# Fitting a helical minibinder to the strands of a DUF1416 domain

A surface made of β-strands poses a mixed chemical problem. Aromatic and small nonpolar side chains offer places to bury carbon, but among them lie charges and backbone groups that must trade water for a suitable partner when covered. Here that surface belongs to a DUF1416 domain-containing protein from an Actinomycetes bacterium, and the binder is an 87-residue helical miniprotein. All structures and binding effects described here are computed, and none has been measured.

Target sequence: MCGANPERTQTGDYAITGTVAVDGVRRPGAYVRLLDKDGEFVAESPTSREGSFAFFAAPGDWTVRLILPTGSIDRRTVLTEKGGASVEFAV

Starting binder: QGVSEARVRRYFERVLRNILLLALGNPGARHMSIEELVRRVKASPAARERVREQLELWRAMPPEEGDPAAEAARRALIEYVEEVLLQ

Co-folded model of the target and the binder:
């Protein structure tokens, strides 16, 4: 029974994932927002203990906003049907 | 004041869904109702622990500055998670 793993084929196709590192160290509890193409709030999450975050969204243009005491940093990304998007913050 | 109940509910539901999906770790669950997601999280000790970790991180987060609907929803969410998911 070799060949494709059907469960693996689709489960990650609509994920925006990423990490937050500050001064080279993964940062848990960082405030991350997902904004749609019109700038509307869609989701938010603190980063995990590993400094990671994930959002599940439809294909389209998205903005991921990292909120820090010193201000916010935006990164744009495009989620396509080919797979998920990865967004990294190294600040 | 001036805070839309519909916007508070939308924010609450969107953040709650993300918490539940992260706790389950299964992106395929994104099609499930919030009620089904809650049931699955409550049935999994590992998922409940991941919710507890998220709750502690949420409690430590600074207030959202210019979005009172988000702040109202966040406070309601923390109460809901404690009373429903972690009880």
């Amino acid at each position: 029974m070799c060949g494709a793993n059907p469960e693996r084929t689709q489960t990650g196709d609509y994920a925006i994932t990423g990490t937050v590192a500050v001064d080279g160290v993964r940062r848990p509890g960082a405030y991350v927002r997902l904004l749609d193409k019109d700038g509307e709030f869609v989701a938010e999450s603190p980063t995990s203990r590993e400094g990671s975050f994930a959002f599940f969204a439809a294909p389209g243009d998205w903005t991921v906003r990292l909120i820090l005491p010193t201000g916010s940093i935006d990164r744009r990304t495009v989620l396509t049907e080919k797979g998920g998007a990865s967004v990294e913050f190294a600040v | 004041q001036g805070v839309s109940e519909a916007r508070v509910r939308r924010y609450f539901e969107r953040v709650l869904r993300n918490i539940l999906l992260l706790a389950l770790g299964n992106p395929g669950a994104r099609h499930m109702s919030i009620e089904e997601l809650v049931r699955r999280v409550k049935a999994s000790p590992a998922a409940r622990e991941r919710v507890r970790e998220q709750l502690e991180l949420w409690r430590a987060m600074p207030p959202e500055e210019g979005d009172p609907a988000a702040e109202a929803a966040r406070r309601a969410l923390i109460e809901y998670v404690e009373e429903v998911l972690l009880q």

At the start, binder helix 1 lies along target Phe41, Val42, Ala54 and Phe56, and helix 2 reaches Tyr14 and Phe56. Helix 4 and the following loop cover target Tyr31 and Pro46. Each trial makes one mutation in the baseline, the best design so far. Mutated positions always belong to the binder, and their contact partners to the target.

## The strand face from Tyr31 to Phe56

Trial 1, Trp58Phe, leaves predicted binding about the same, so the baseline stays. The tryptophan in helix 4 packs against target Glu44 and Pro46, whereas phenylalanine keeps Pro46 and exchanges Glu44 for Tyr31. A smaller aromatic ring apparently covers this patch adequately.

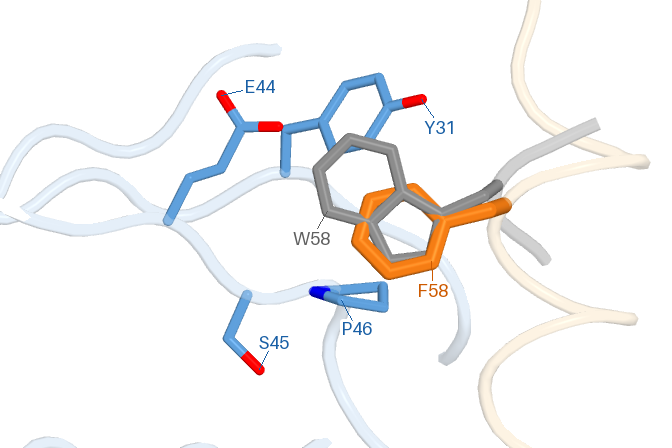
Trp58Phe beside target Tyr31, Glu44, Ser45 and Pro46, with the old side chain gray, the new one orange and target residues blue. Only one of the repeated predictions is pictured each time, with dashes for its possible hydrogen bonds; the discussion ignores those that don't recur across predictions.

In trial 2, Tyr11Ile gives a poorer predicted binder. This helix 1 tyrosine rests on target Phe41 and Glu44 and hydrogen-bonds to the latter. With isoleucine, the complex cannot be modelled with confidence, so its contacts are unknown. Losing both the ring and the hydroxyl is a plausible cause.

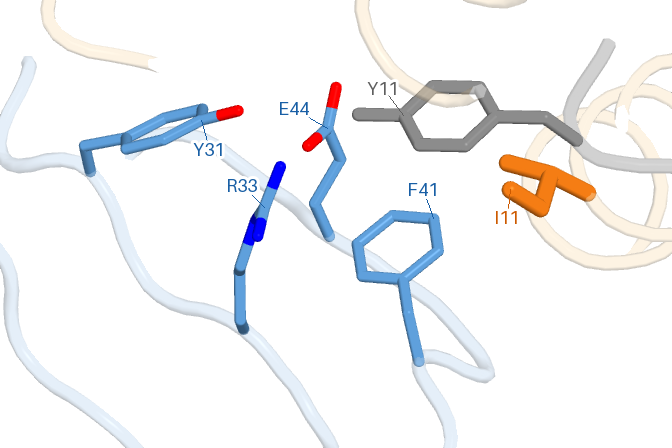
Tyr11Ile with target Tyr31, Arg33, Phe41 and Glu44.

Met61Arg, in trial 3, makes no real difference to predicted binding and is not kept. The methionine, in the loop after helix 4, touches target Ala30 and Tyr31. Arginine lies against Gly29 and Tyr31, with a backbone hydrogen bond to Tyr31, while binder Asn18 picks up target Phe55. The gains and losses seem to balance.

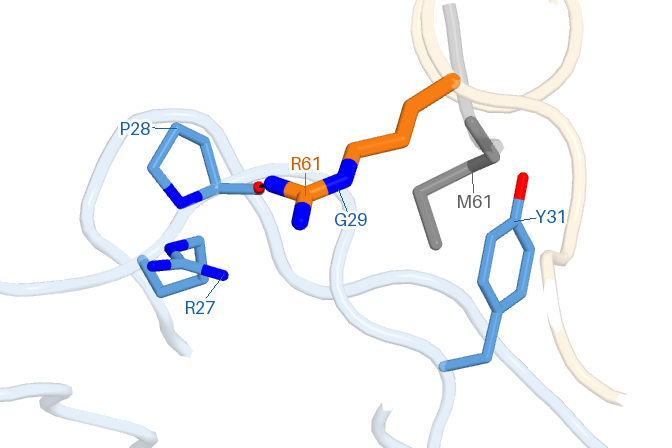
Met61Arg near target Arg27, Pro28, Gly29 and Tyr31, with the old binder overlaid on the new pose.

Trial 4 introduces Asn18Gln, and the result is a far better predicted binder. Asparagine in helix 1 only grazes target Glu44, Ser45 and Ala54 through Phe56. Glutamine packs against Ala43 and Phe55 and hydrogen-bonds to the backbone of Phe56. The pose shifts, and binder Leu22 also reaches Phe56. One extra methylene probably lets the same amide span the gap to the strand. Gln18 joins the baseline.

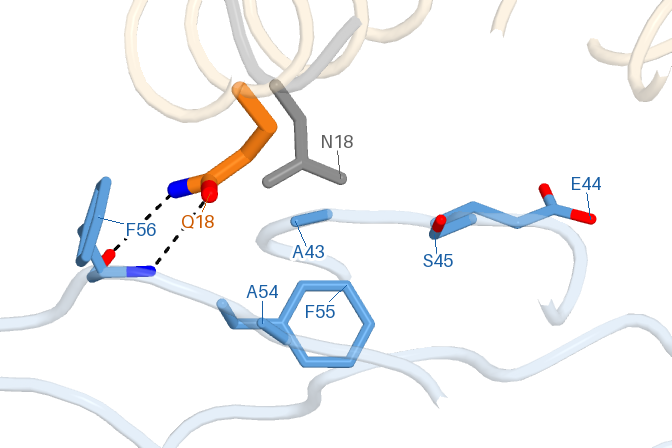
Asn18Gln among target Ala43, Glu44, Ser45, Ala54, Phe55 and Phe56.

Arg14Val makes trial 5 a poorer predicted binder. The helix 1 arginine packs on target Phe41 and Val42 and hydrogen-bonds to the Phe41 backbone. Valine retains that packing and adds Ala43, but its side chain cannot donate a hydrogen bond. Extra nonpolar contact appears not to repay that loss.

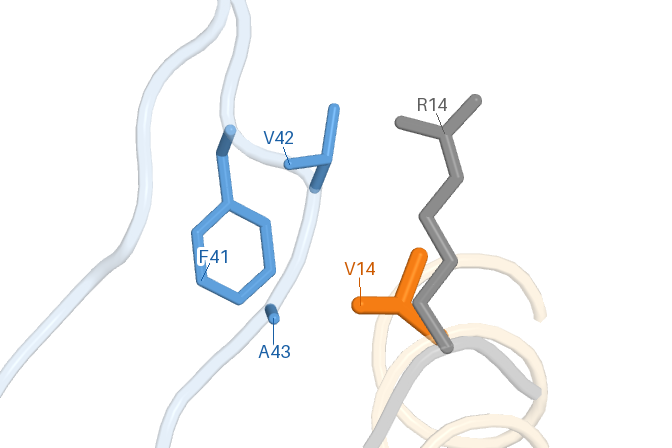
Arg14Val with target Phe41, Val42 and Ala43.

## The Tyr31 patch and the rim at Tyr14

Trial 6, Met61Lys, also yields a poorer predicted binder. In the current pose, methionine spreads over target Gly29, Ala30, Tyr31 and Pro46, of which lysine keeps only Tyr31. Binder Trp58 gains contact with Tyr31, but binder Pro62 loses its backbone hydrogen bond there. Since arginine was tolerated on the earlier baseline, reduced contact is a likelier explanation than positive charge alone.

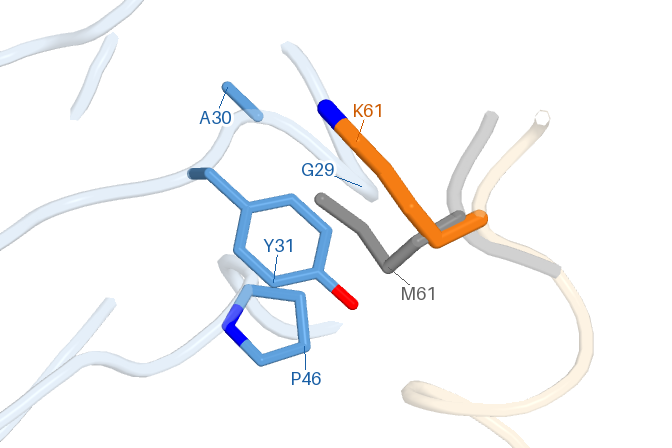
Met61Lys with target Gly29, Ala30, Tyr31 and Pro46.

With Pro27Glu in trial 7, the design is a poorer predicted binder. The proline in helix 2 sits against target Phe56, while glutamate finds no lasting partner. Besides giving up that packing, the mutation may bring a carboxylate uncomfortably near target Asp13.

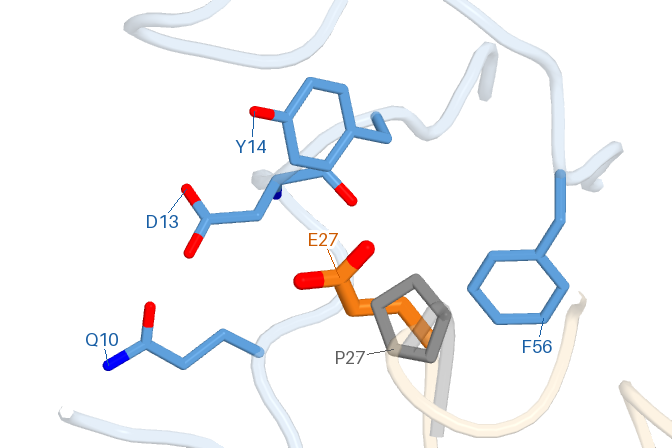
Pro27Glu near target Gln10, Asp13, Tyr14 and Phe56.

Trial 8 tests Trp58Lys, which proves a far poorer predicted binder. Tryptophan covers target Glu44, Ser45 and Pro46, and the lysine variant has no reliable modelled placement. Although a positive charge near Glu44 might look attractive, a thin, flexible chain probably cannot replace the flat surface that tryptophan or phenylalanine supplies.

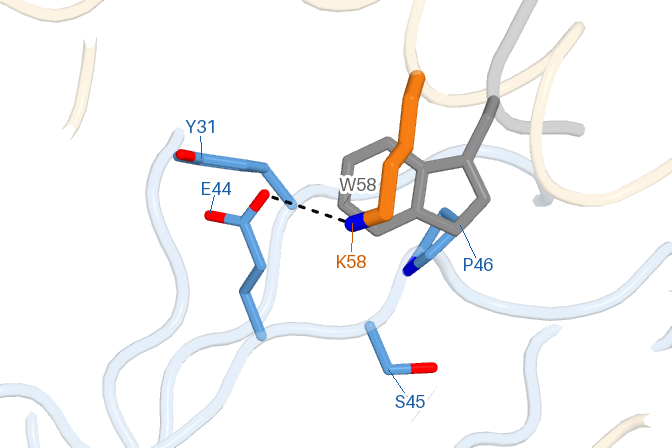
Trp58Lys with target Tyr31, Glu44, Ser45 and Pro46.

In trial 9, Met61His produces a better predicted binder. Histidine touches less than methionine does, packing on target Gly29 and forming a backbone hydrogen bond to Tyr31. Binder Trp58 and Pro63 settle against Tyr31, while binder Pro62 loses its hydrogen bond to it. Binder Glu64 gives up a salt bridge with target Arg33 but also escapes the like charge of Glu44.

Arginine made a similar backbone bond without benefit, so the gain may lie in how the whole loop rearranges around the compact ring. His61 is carried forward.

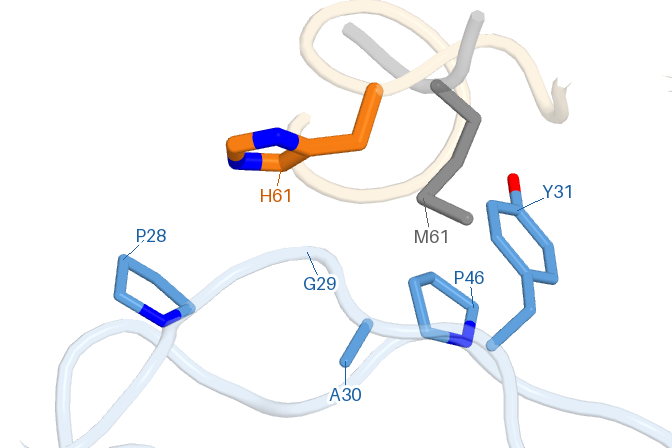
Met61His with target Pro28, Gly29, Ala30, Tyr31 and Pro46.

A poorer predicted binder comes from Arg30Gln in trial 10. The helix 2 arginine lies against target Tyr14, whereas glutamine merely brushes Ala57 and Ala58. Binder Pro27 loses target Phe56, and binder His61 gains Pro28. Arginine's length and flat, charged tip suit an aromatic neighbour, which may be what the shorter amide lacks.

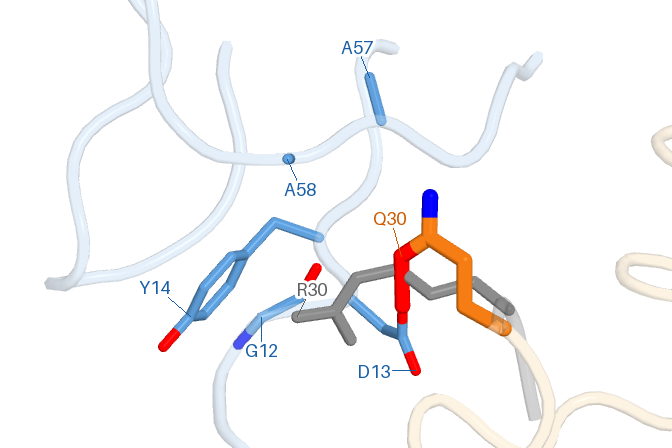
Arg30Gln near target Gly12, Asp13, Tyr14, Ala57 and Ala58.

## The central strands under helices 1 and 4

Trial 11, Arg14Gln, is a poorer predicted binder. Glutamine keeps target Val42 but loses both the packing and the backbone hydrogen bond at Phe41. Elsewhere, binder Gln54 gains a hydrogen bond to target Ser45, but binder Trp58 leaves Glu44 and Ser45, and binder Pro27 leaves Tyr14. Together with valine, this suggests that position 14 needs a donor with arginine's reach.

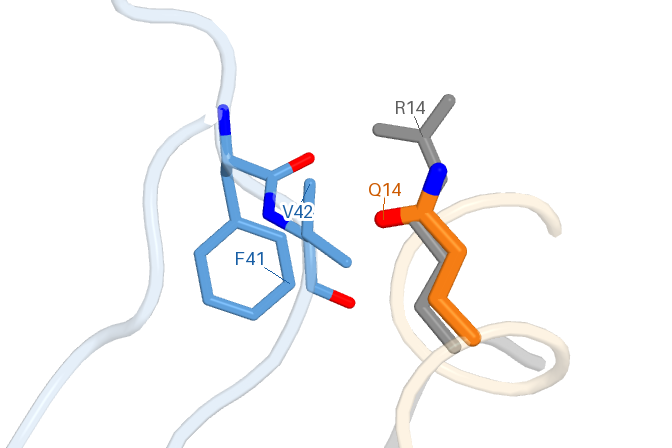
Arg14Gln with target Phe41 and Val42.

Leu22Phe turns trial 12 into a far poorer predicted binder. Leucine in helix 1 fits against target Ala54 and Phe56, and phenylalanine retains only Phe56. Binder His61 gains target Pro28, but binder Trp58 loses Tyr31, Glu44 and Ser45. The larger, stiffer ring may fit badly enough to disturb packing across the interface.

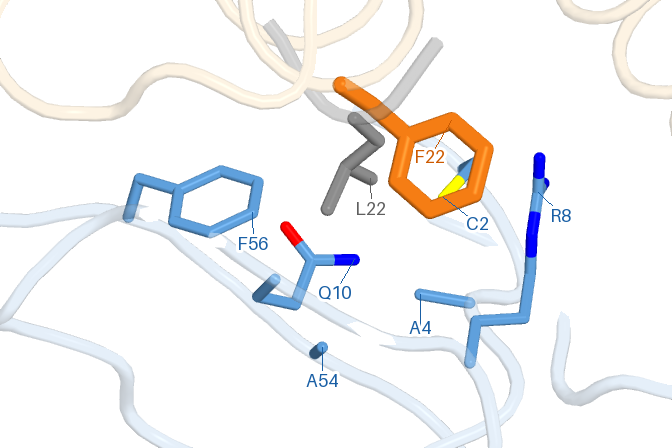
Leu22Phe with target Cys2, Ala4, Arg8, Gln10, Ala54 and Phe56.

In trial 13, Trp58Gly gives a poorer predicted binder. Packing on target Tyr31, Glu44, Ser45 and Pro46 is replaced by a backbone hydrogen bond to Tyr31. The pose shifts, and binder His61 loses its hold on Gly29 and Tyr31. Binder Val15 reaches target Ala43, and binder Glu53 and Glu65 form salt bridges with Arg49 and Arg33, respectively. These gains apparently fall short of replacing an aromatic ring.

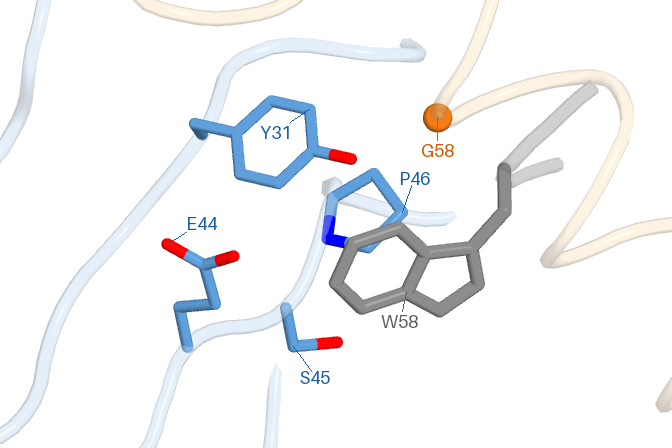
Trp58Gly with target Tyr31, Glu44, Ser45 and Pro46.

Trial 14 brings Val15Met and a better predicted binder. Valine in helix 1 touches target Phe41, while the longer methionine also reaches Ala43. As the pose shifts, binder Arg10 forms a salt bridge with target Glu40, and binder Tyr11 packs against and hydrogen-bonds to the same glutamate. Binder Pro27 loses Phe56, and binder Trp58 loses its packing on Tyr31 and Glu44. A flexible nonpolar chain seems to seat helix 1 well enough to outweigh those losses. Met15 enters the baseline.

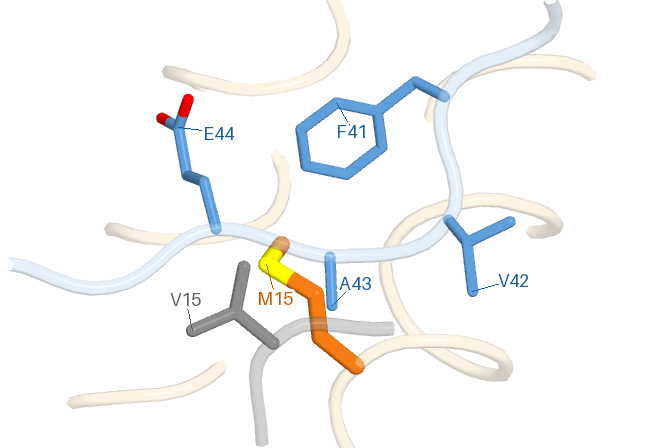
Val15Met with target Phe41, Val42, Ala43 and Glu44.

Gln54Asn, in trial 15, results in a far poorer predicted binder. The helix 4 glutamine hydrogen-bonds to target Ser45, but asparagine holds no stable contact. The pose moves, returning binder Trp58 to Tyr31 and Glu44. Meanwhile binder Arg14 loses a salt bridge with target Asp36, binder Leu22 loses Phe55, and binder Arg30 loses Phe56. As at position 18, one methylene seems to decide whether an amide reaches its partner.

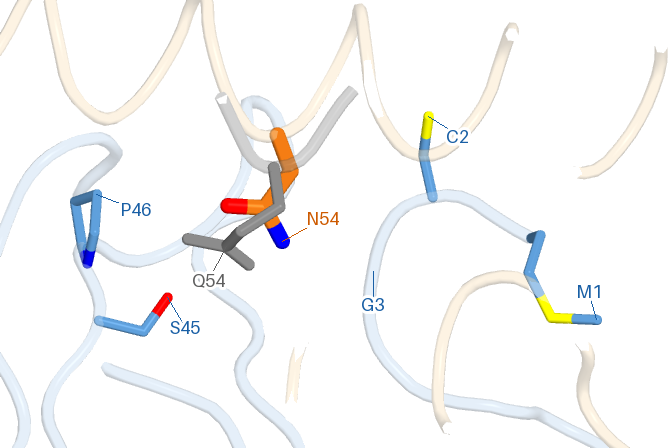
Gln54Asn with target Met1, Cys2, Gly3, Ser45 and Pro46.

## The edges of the interface

Trial 16, Pro62Leu, makes a poorer predicted binder. Both the loop proline and its replacement only skim target Tyr31. Binder Glu64 gains target Leu68 and Pro69, and binder Glu65 gains a backbone hydrogen bond to Arg33, while binder Arg30 loses Phe56. These contacts do not clearly explain the result, though proline may help by restraining the loop.

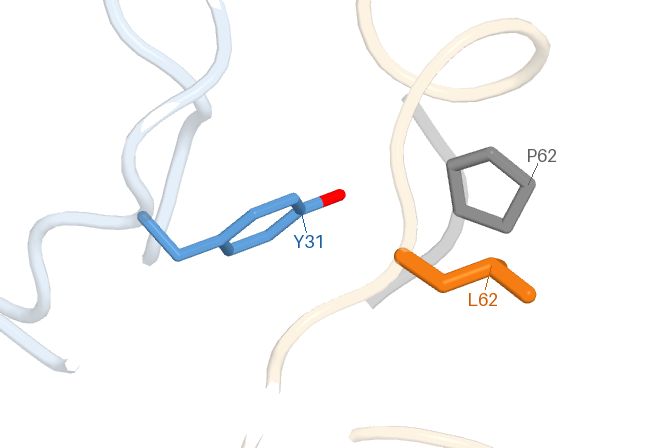
Pro62Leu beside target Tyr31.

Predicted binding is essentially unchanged by Pro27Lys in trial 17, and the baseline keeps its proline. That proline now rests on target Asp13, and lysine extends over Gly12, Asp13 and Tyr14 without a salt bridge. This rim seems to accept a positive charge more readily than a negative one, although glutamate was tried on an earlier baseline.

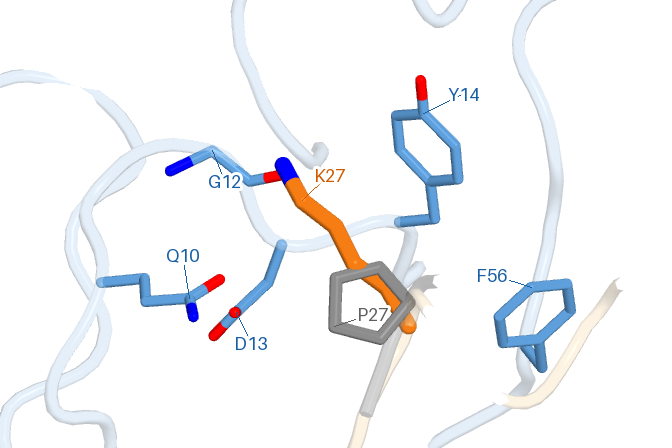
Pro27Lys with target Gln10, Gly12, Asp13, Tyr14 and Phe56.

Trial 18, Glu53Arg, yields a poorer predicted binder. The helix 4 glutamate has no persistent contact in the baseline, and arginine gains one with target Phe56. However, the pose shifts, breaking the hydrogen bonds from binder Tyr11 to target Glu40 and from binder Trp58 to the Glu44 backbone. The new contact probably costs more than it adds.

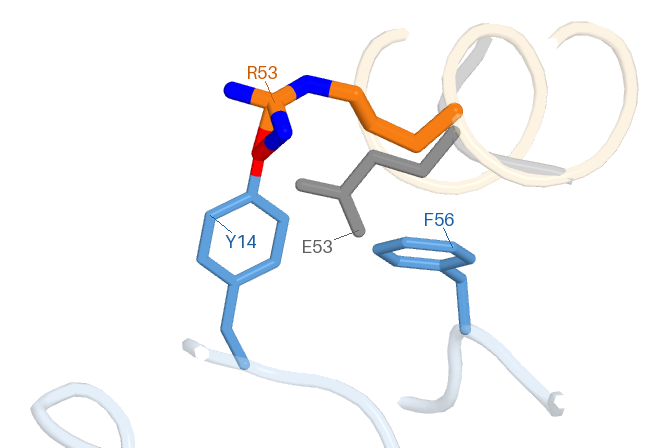
Glu53Arg near target Tyr14 and Phe56, with the old binder overlaid on the new pose.

## The assembled interface

The best design combines Val15Met + Asn18Gln + Met61His. It is a far better predicted binder than the start, and its interface is modelled with confidence.

Final binder: QGVSEARVRRYFERMLRQILLLALGNPGARHMSIEELVRRVKASPAARERVREQLELWRAHPPEEGDPAAEAARRALIEYVEEVLLQ

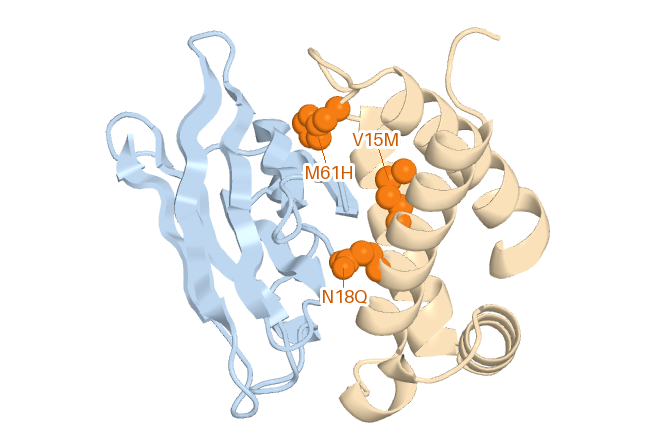
The final complex, with the target pale blue, the binder pale orange and side chains that differ from the start as orange spheres.

The predictions favor a binder that pairs close packing with polar groups long enough to reach the strands. In helix 1, that means Gln18 bonded to the target Phe56 backbone, Met15 across Phe41 and Ala43, and Leu22 against Ala54 through Phe56. Binder Arg14 ties the target Phe41 backbone to the acidic patch of Asp36 and Glu40, with binder Arg10 and Tyr11 also engaging Glu40.

Elsewhere on the binder, the models favor Gln54 reaching target Ser45, an aromatic residue at 58 over Pro46, His61 by Gly29 and Tyr31, proline at 62, and Arg30 against Tyr14 and Phe56. They disfavor shorter side chains at 14, 18, 30 and 54, loss of the ring at 11 or 58, phenylalanine at 22, glutamate at 27, arginine at 53 and lysine at 61.